Q: The target is a LuxR family two-component transcriptional regulator from Verrucomicrobiota.

Target sequence: MANPGKTRVLIVDAEPASRLGLMQLIKEKSSLCVCGDVDSLSGARRWCEQGEPDLVLVDLAMGDGFTFIKELRRWHAGARVVVFTALEDALTVQRAFQAGASGYVTRRDPLTALMVALEGAVRGERHIGPRVEHVMLNTLACGEMELRGNAEAGLSNREREVLRLLGRGLSTRELAQELGVSVKTVETHCHRIKEKLKLGSAGALRRHAALCGEG

Starting minibinder: DDDDDKDLDKLIKEFYRLLDKGDFVEAIKVLKRLVRKYANSKDKKAQAKIAVAMFLAVRAGEKNDDLSEEEKKELKKLKQEAYDMFIDLFSDSN

Folding the sequences together gives this model.
Amino acid sequence: MANPGKTRVLIVDAEPASRLGLMQLIKEKSSLCVCGDVDSLSGARRWCEQGEPDLVLVDLAMGDGFTFIKELRRWHAGARVVVFTALEDALTVQRAFQAGASGYVTRRDPLTALMVALEGAVRGERHIGPRVEHVMLNTLACGEMELRGNAEAGLSNREREVLRLLGRGLSTRELAQELGVSVKTVETHCHRIKEKLKLGSAGALRRHAALCGEG
Amino acid sequence: DDDDDKDLDKLIKEFYRLLDKGDFVEAIKVLKRLVRKYANSKDKKAQAKIAVAMFLAVRAGEKNDDLSEEEKKELKKLKQEAYDMFIDLFSDSN
């Protein structure tokens, strides 16, 4: 008897230790179960000839992964694909989603992000891990980064710390608490950063920090 | 063409002004108008500006403890739209 109510996950990953770790991670969730694991895309194709997974967790570094995703989507229209891979570039992410992926998580993301992507894919949601999301945002904003990179070299260590914390979205009050200083002291730092970076407003500073300030 | 570019820049400035004031609900209304108005635009620079605004709005909303459950659902939908826009921006159409 199948596991009714559980999402059946096929693991496609060339590395035995990775597959074992993924199986253990998935077993810890009552909503998911592992229905198989294979070490190659050809193995995955053979598995799918006789089985029908709900989710496929696949590493794109195994070669022809985009073609595999497209084939799976044609063979088993109800199956969802989540990519778990070391590849972090924006073009690879776009190609994966164009091929039909429902999630993209890197091996450097927290494993909780992988679980969110697996569970969300069942619900028809797309999820992108935080490393890739950051790469996507930086790619869109790279022109601003290029123009302002030299100005950031002129910031003091304290100003760089303030800029970094602004990039995390902290309020002026939260910054003051984190830094152990007054709100007025934080405002002075923000003013100096704006002048050095030639930014016209507090909002422009926060946008710069969010888009370009990752250290 | 020039009028479209000025309209885009004007709405984006309005969005950021509202977001900077902490007027999140009004900022999202302006952002939704931007998305709808430029949904079929082939101007990749305009689409990139809107995608950046969408990601920043999502980050701001995720840190806003005052959002209702309905507003949180809207934020999740906006996040999915931002992913769609990003994916389309770097498409190498075949």
């Amino acid at each position: 008897m199948a596991n009714p109510g559980k999402t059946r996950v096929l693991i496609v990953d060339a590395e035995p230790a990775s597959r074992l770790g993924l199986m253990q991670l998935i077993k810890e969730k009552s909503s998911l179960c592992v229905c198989g694991d294979v070490d190659s895309l050809s193995g995955a194709r053979r598995w799918c000839e006789q089985g029908e997974p709900d989710l496929v967790l696949v590493d794109l570094a195994m070669g022809d992964g985009f073609t595999f995703i497209k084939e799976l989507r044609r063979w088993h229209a109800g199956a969802r694909v989540v990519v778990f891979t070391a590849l972090e570039d924006a073009l690879t992410v776009q190609r994966a989603f164009q091929a039909g992926a429902s999630g993209y998580v890197t091996r450097r993301d927290p494993l909780t992000a992988l679980m969110v992507a697996l569970e969300g894919a069942v619900r028809g949601e797309r999820h992108i891990g935080p490393r890739v999301e950051h790469v996507m945002l930086n790619t869109l904003a790279c022109g601003e980064m290029e123009l302002r990179g030299n100005a950031e070299a002129g910031l003091s260590n304290r100003e760089r710390e303030v800029l970094r914390l602004l990039g995390r979205g902290l309020s002026t009050r939260e910054l003051a608490q984190e830094l152990g200083v007054s709100v007025k002291t934080v405002e002075t730092h923000c003013h100096r950063i704006k002048e050095k970076l030639k930014l016209g407003s507090a909002g422009a500073l926060r946008r710069h920090a969010a888009l370009c300030g990752e250290g | 063409d020039d009028d479209d570019d000025k309209d885009l820049d004007k709405l984006i400035k309005e969005f950021y002004r509202l977001l900077d004031k902490g007027d999140f609900v009004e900022a999202i209304k302006v952002l939704k108008r931007l998305v709808r108005k430029y949904a079929n635009s082939k101007d990749k620079k305009a689409q990139a500006k809107i995608a950046v605004a969408m990601f920043l709005a999502v980050r701001a909303g995720e840190k806003n403890d005052d959002l209702s459950e309905e507003e949180k659902k809207e934020l999740k939908k906006l996040k999915q739209e931002a992913y769609d826009m990003f994916i389309d921006l770097f498409s190498d159409s075949n």

A: All structures and binding changes discussed here are computational predictions, not laboratory measurements.

Q: Binder F90, in helix 4, rests against target Q94 and T139. Does F90Y make this a better binder?

A: No, it's predicted to be no different, so the starting design remains the reference. Y90 meets target L140 and forms a backbone hydrogen bond with Q94, apparently trading one set of contacts for a comparable one.

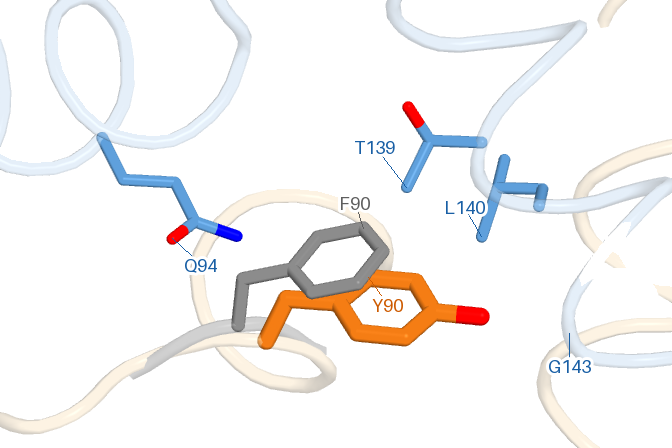
F90Y near target Q94, T139, L140 and G143, with the old side chain gray, the new one orange and target residues blue. Throughout, dashed lines are the polar contacts of just the one model drawn; some don't hold up in repeat predictions, and the text doesn't count them.

Q: Neighbouring binder L89 only grazes target L140. Does L89M, together with F90E, improve binding?

A: No, the pair is roughly neutral in the predictions. E90 has no stable partner, while M89 settles against target L140 and makes a backbone hydrogen bond with Q94. One swap may offset the other, though they aren't separated here.

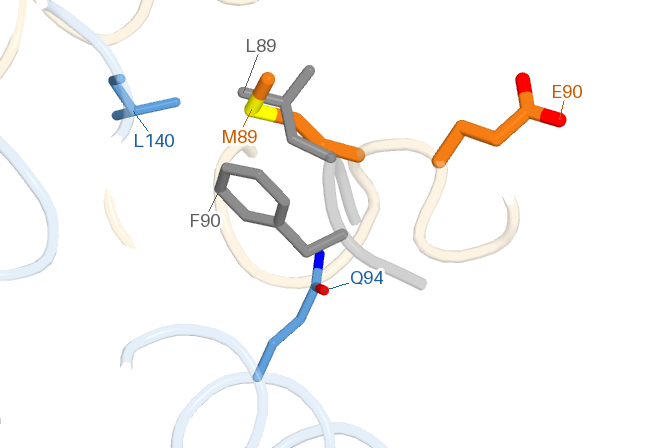
L89M and F90E beside target Q94 and L140, with the old binder overlaid on the new pose.

Q: Binder F55, in helix 3, contacts target E133, L137 and L140; binder F86, in helix 4, contacts target A90, M136 and L140. How would you characterise the outcome of F55R with F86L?

A: Predicted binding is essentially unchanged. R55 forms a salt bridge with target E133, and L86 lies against target L137. The charge pairing may make up for reduced nonpolar packing and the loss of binder Y83's hydrogen bond to E133.

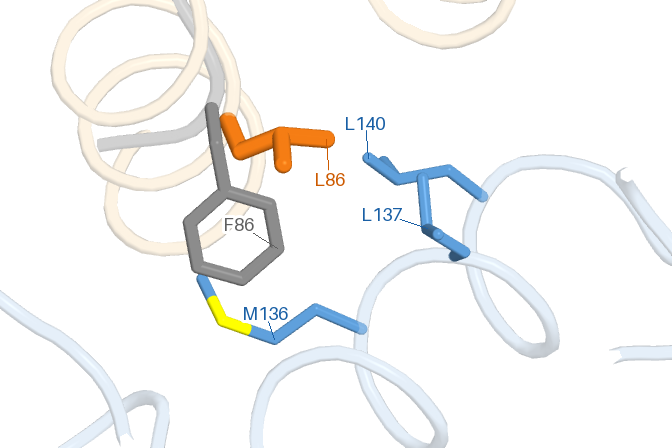
F86L among target M136, L137 and L140, with the old binder overlaid on the new pose.

Q: Binder I87, in helix 4, leans on target F97. Would I87V be worth keeping?

A: Not especially; modelled binding barely changes. The smaller valine still reaches target F97 and adds Q98, so it seems an adequate substitute, although binder L56 loses touch with target L211.

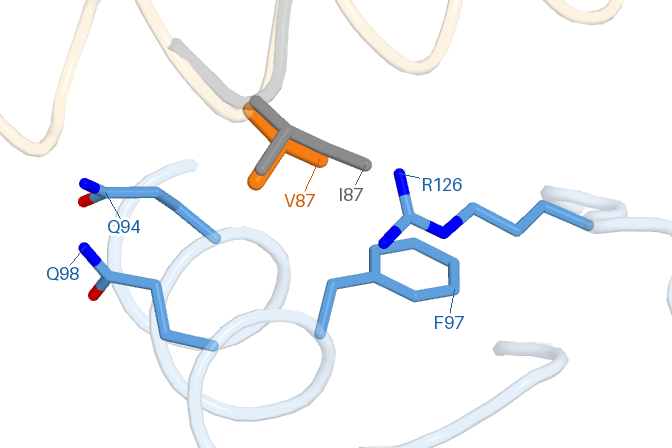
I87V near target Q94, F97, Q98 and R126, with the old binder overlaid on the new pose.

Q: Binder S91, late in helix 4, just brushes target Q94 and Q98. Does S91M make a better binder?

A: No, it's expected to bind about the same. Methionine lies against target F97 and Q98, with a backbone hydrogen bond to Q98. The added contacts don't explain the flat result.

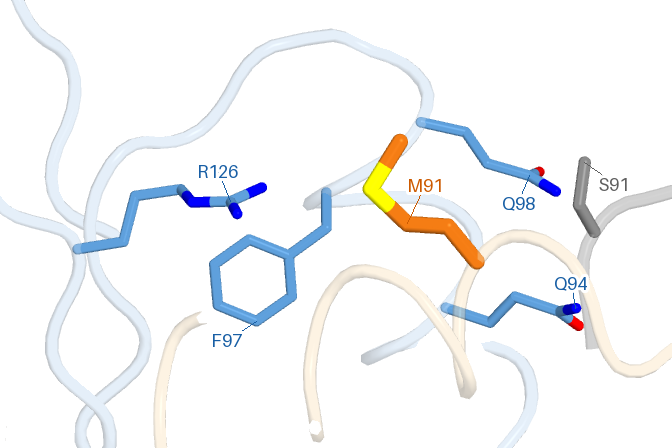
S91M with target Q94, F97, Q98 and R126.

Q: Binder Y83, in helix 4, sits against target R126, H127 and I128 and hydrogen-bonds to E133. Does Y83F improve binding?

A: No, the computed effect is roughly neutral. The ring keeps its neighbours and adds target F97. The hydrogen bond goes with the hydroxyl, but binder R59 now forms a salt bridge with target E133, which may compensate.

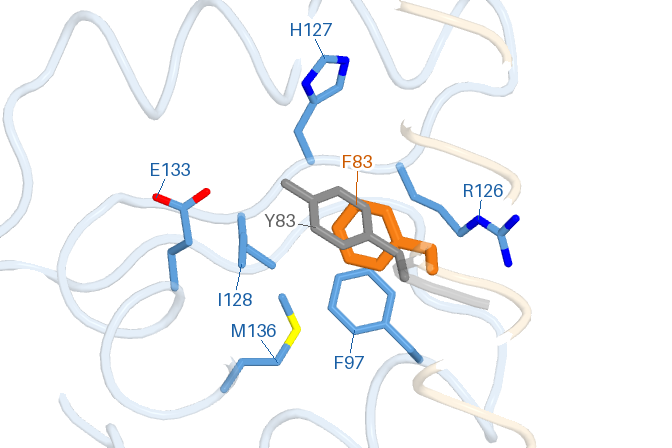
Y83F amid target F97, R126, H127, I128, E133 and M136.

Q: Back at binder L89, on the fringe of target L140, what is the outcome of L89E?

A: Impaired binding, according to the prediction. E89 finds no lasting contact, although binder K49 now reaches target E144. A carboxylate probably suits the nonpolar surroundings of target L140 less well than leucine or methionine does.

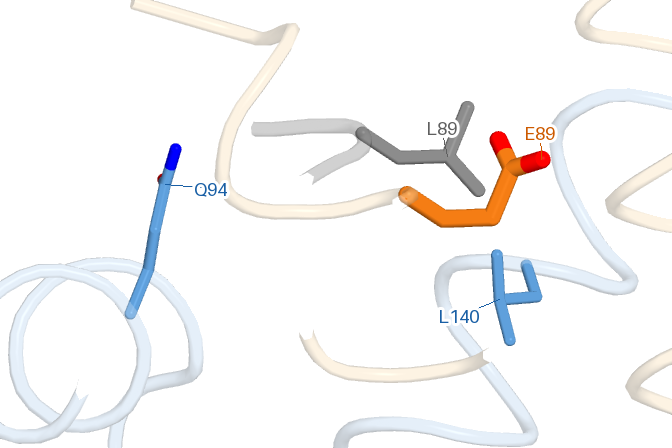
L89E near target Q94 and L140.

Q: Binder R59, in helix 3, lightly touches target H134 and L137. If R59I were adopted, would it be worth keeping?

A: No, predicted binding declines. I59 only skims target L137, and binder E62 ends up close to target E133. Removing the positive charge plausibly leaves those acidic side chains repelling each other.

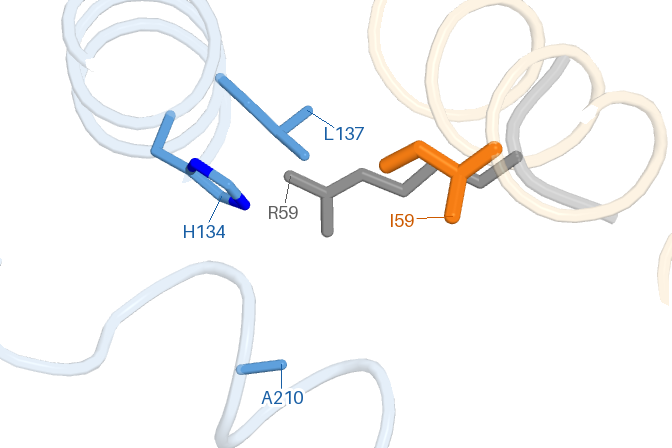
R59I with target H134, L137 and A210.

Q: The reference still has S91, just within reach of target Q94 and Q98. Does S91K make it a better binder?

A: No, it's no different as modelled. Lysine makes the same glancing contacts, so it seems to offer this patch little. Gains elsewhere, including a hydrogen bond from binder D20 to target S201, bring no clear benefit.

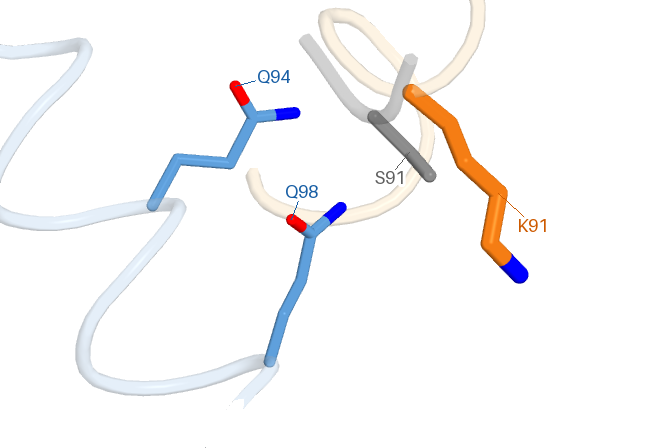
S91K beside target Q94 and Q98.

Q: Binder F55 and F86 together cover target A90, E133, M136, L137 and L140. Does F55L with F86E improve binding?

A: No, predicted binding is far worse. This candidate can't be placed reliably on the target, so its contacts are unknown. Putting a charge against the greasy patch at target M136 and L140 is a plausible cause, but losing the ring at binder position 55 could contribute too.

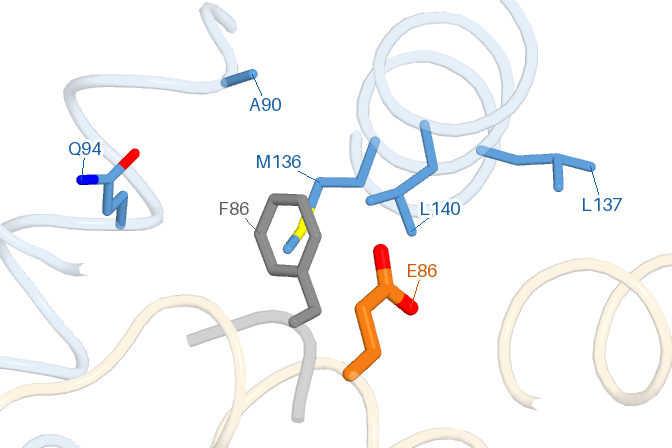
F86E with target A90, Q94, M136, L137 and L140.

Q: Binder Y16, in helix 1, lies against target R207. How would you characterise Y16W?

A: Binding is predicted to be about unchanged. W16 holds no consistent contact, and the binder also loses D20's salt bridge to target R207 and L56's contact with target L211. That suggests this edge of the interface contributes relatively little.

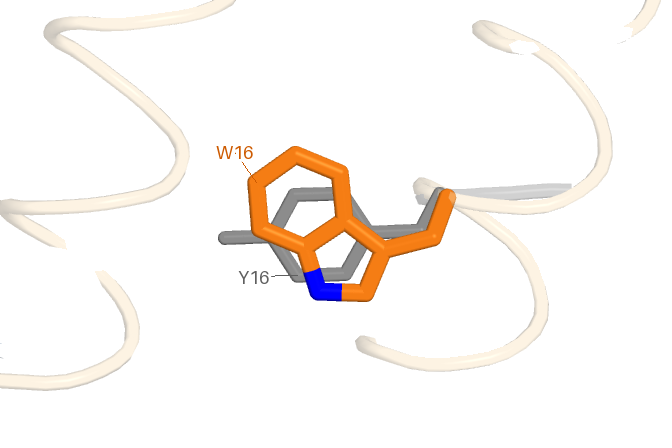
Y16W, with the old binder overlaid on the new pose and no target residue near enough to draw.

Q: Would F86I be worth keeping, in place of the binder ring that covers target A90, M136 and L140?

A: Yes, predicted binding improves, and this candidate becomes the reference. I86 nestles against target M136, L137 and L140, where its compact, branched shape may fit better than the ring. Binder R59 gains a salt bridge to target E133, while binder Y83 loses its hydrogen bond there. Binder Q80 also meets target E125, and binder F90 adds a backbone hydrogen bond to target Q94.

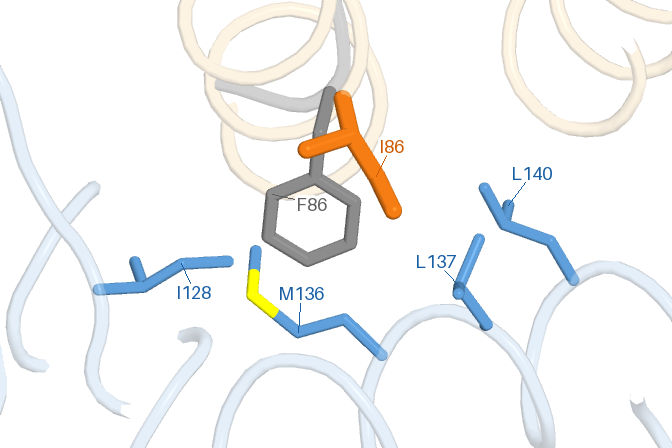
F86I among target I128, M136, L137 and L140, with the old binder overlaid on the new pose.

Q: In this reference, binder S91 has a backbone hydrogen bond with target Q98, and binder S93, in the loop after helix 4, hydrogen-bonds to target Q94. Do S91I and S93M make a better binder?

A: Yes, they're predicted to, and both join F86I in the reference. I91 keeps the backbone bond and rests on target F97 and Q98. M93 contacts target T139 and makes a backbone hydrogen bond with Q94, while binder Y83 regains its bond to target E133. Broader nonpolar coverage may be the reason, but neither swap can be credited alone, and S91M made similar contacts earlier without a gain.

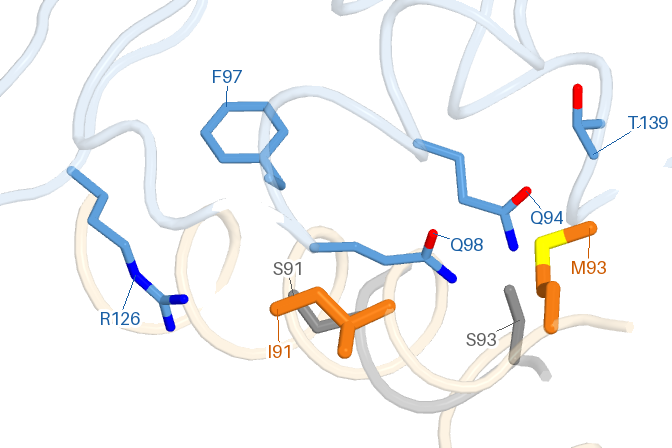
S91I and S93M with target Q94, F97, Q98, R126 and T139.

Q: Binder Y83 now touches target H127, I128 and E133, hydrogen-bonding to E133 and to the backbone of I128. Does Y83T improve binding?

A: Yes, in the predictions it does, so the reference takes on this swap too. T83 retains only the packing against target I128. The lost contacts don't explain the gain; perhaps a smaller side chain lets helix 4 sit more comfortably against the target loop.

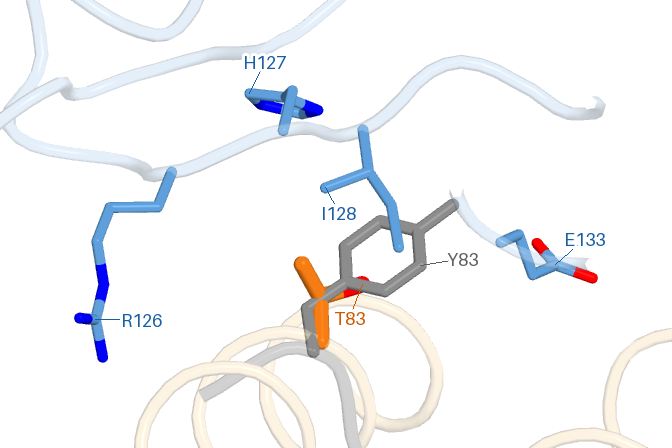
Y83T beside target R126, H127, I128 and E133.

Q: Binder F55 currently presses against target E133 and L137. What is the outcome of F55L alone?

A: Predicted binding is impaired, so F55 stays. Leucine reaches the same target residues, but may cover them less fully than the broad ring, and it cannot form the salt bridge that arginine did. This hints that F55L contributed to the decline when paired with F86E, though the reference has since changed.

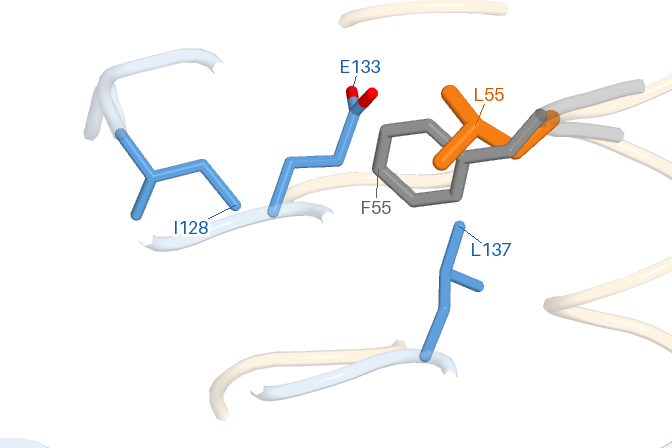
F55L near target I128, E133 and L137.

Q: Binder K49, in helix 3, lies alongside target E144. Would K49R be worth keeping?

A: Not especially; computed binding barely changes, and K49 stays. Arginine makes only faint contact with target E144, but it preserves the positive charge, which may be enough there.

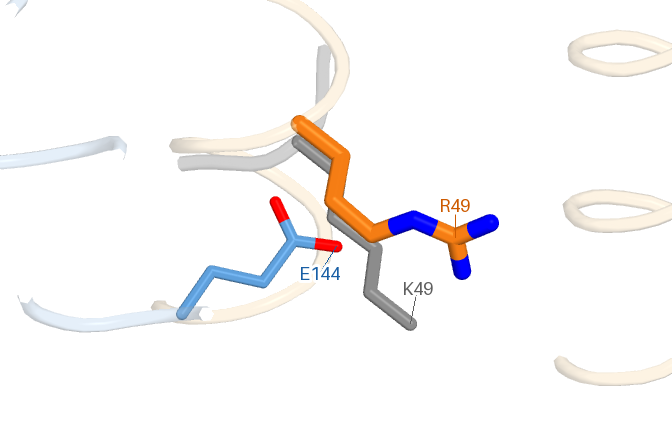
K49R beside target E144.

Q: Which design comes out best overall?

A: The one carrying F86I, S91I, S93M and Y83T. It is predicted to bind far better than the start, and its interface is modelled with confidence.

Its sequence: DDDDDKDLDKLIKEFYRLLDKGDFVEAIKVLKRLVRKYANSKDKKAQAKIAVAMFLAVRAGEKNDDLSEEEKKELKKLKQEATDMIIDLFIDMN

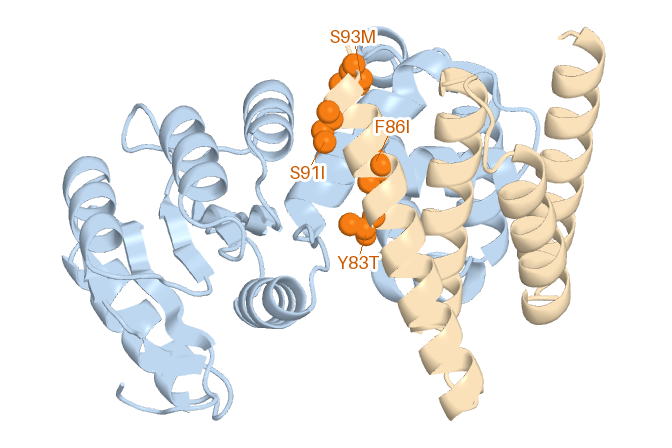
The whole final complex, with the target pale blue, the binder pale orange and the side chains changed from the start as orange spheres.

Q: What does this target want from a binder?

A: The predictions favor a largely nonpolar face on helix 4. Binder I86 sits on target M136, L137 and L140, and binder I87 on target F97, R126 and I128, with valine tolerated at 87 in the starting design. Binder F90 spans target A90, V93, Q94, M136 and T139, and tyrosine was tolerated there. Binder I91 and M93, favored as a pair, extend that face, while position 83 does better with small threonine than with tyrosine.

Helix 3 supports this with binder V52 and L56 against target L211, and with F55, favored over leucine, against target E133 and L137. Complementary charges line the rim: binder R59 pairs with target E133, binder D84 and D88 with target R126, and binder D20, apparently less critically, with target R207. Binder Q80 adds hydrogen bonds to the target loop at R126 and H127.

The predictions argue against glutamate beside the target's nonpolar patch, at binder position 89 and probably 86, against shrinking F55 to leucine, and against replacing R59 with a nonpolar residue such as isoleucine, which leaves binder E62 near target E133 without that balancing charge.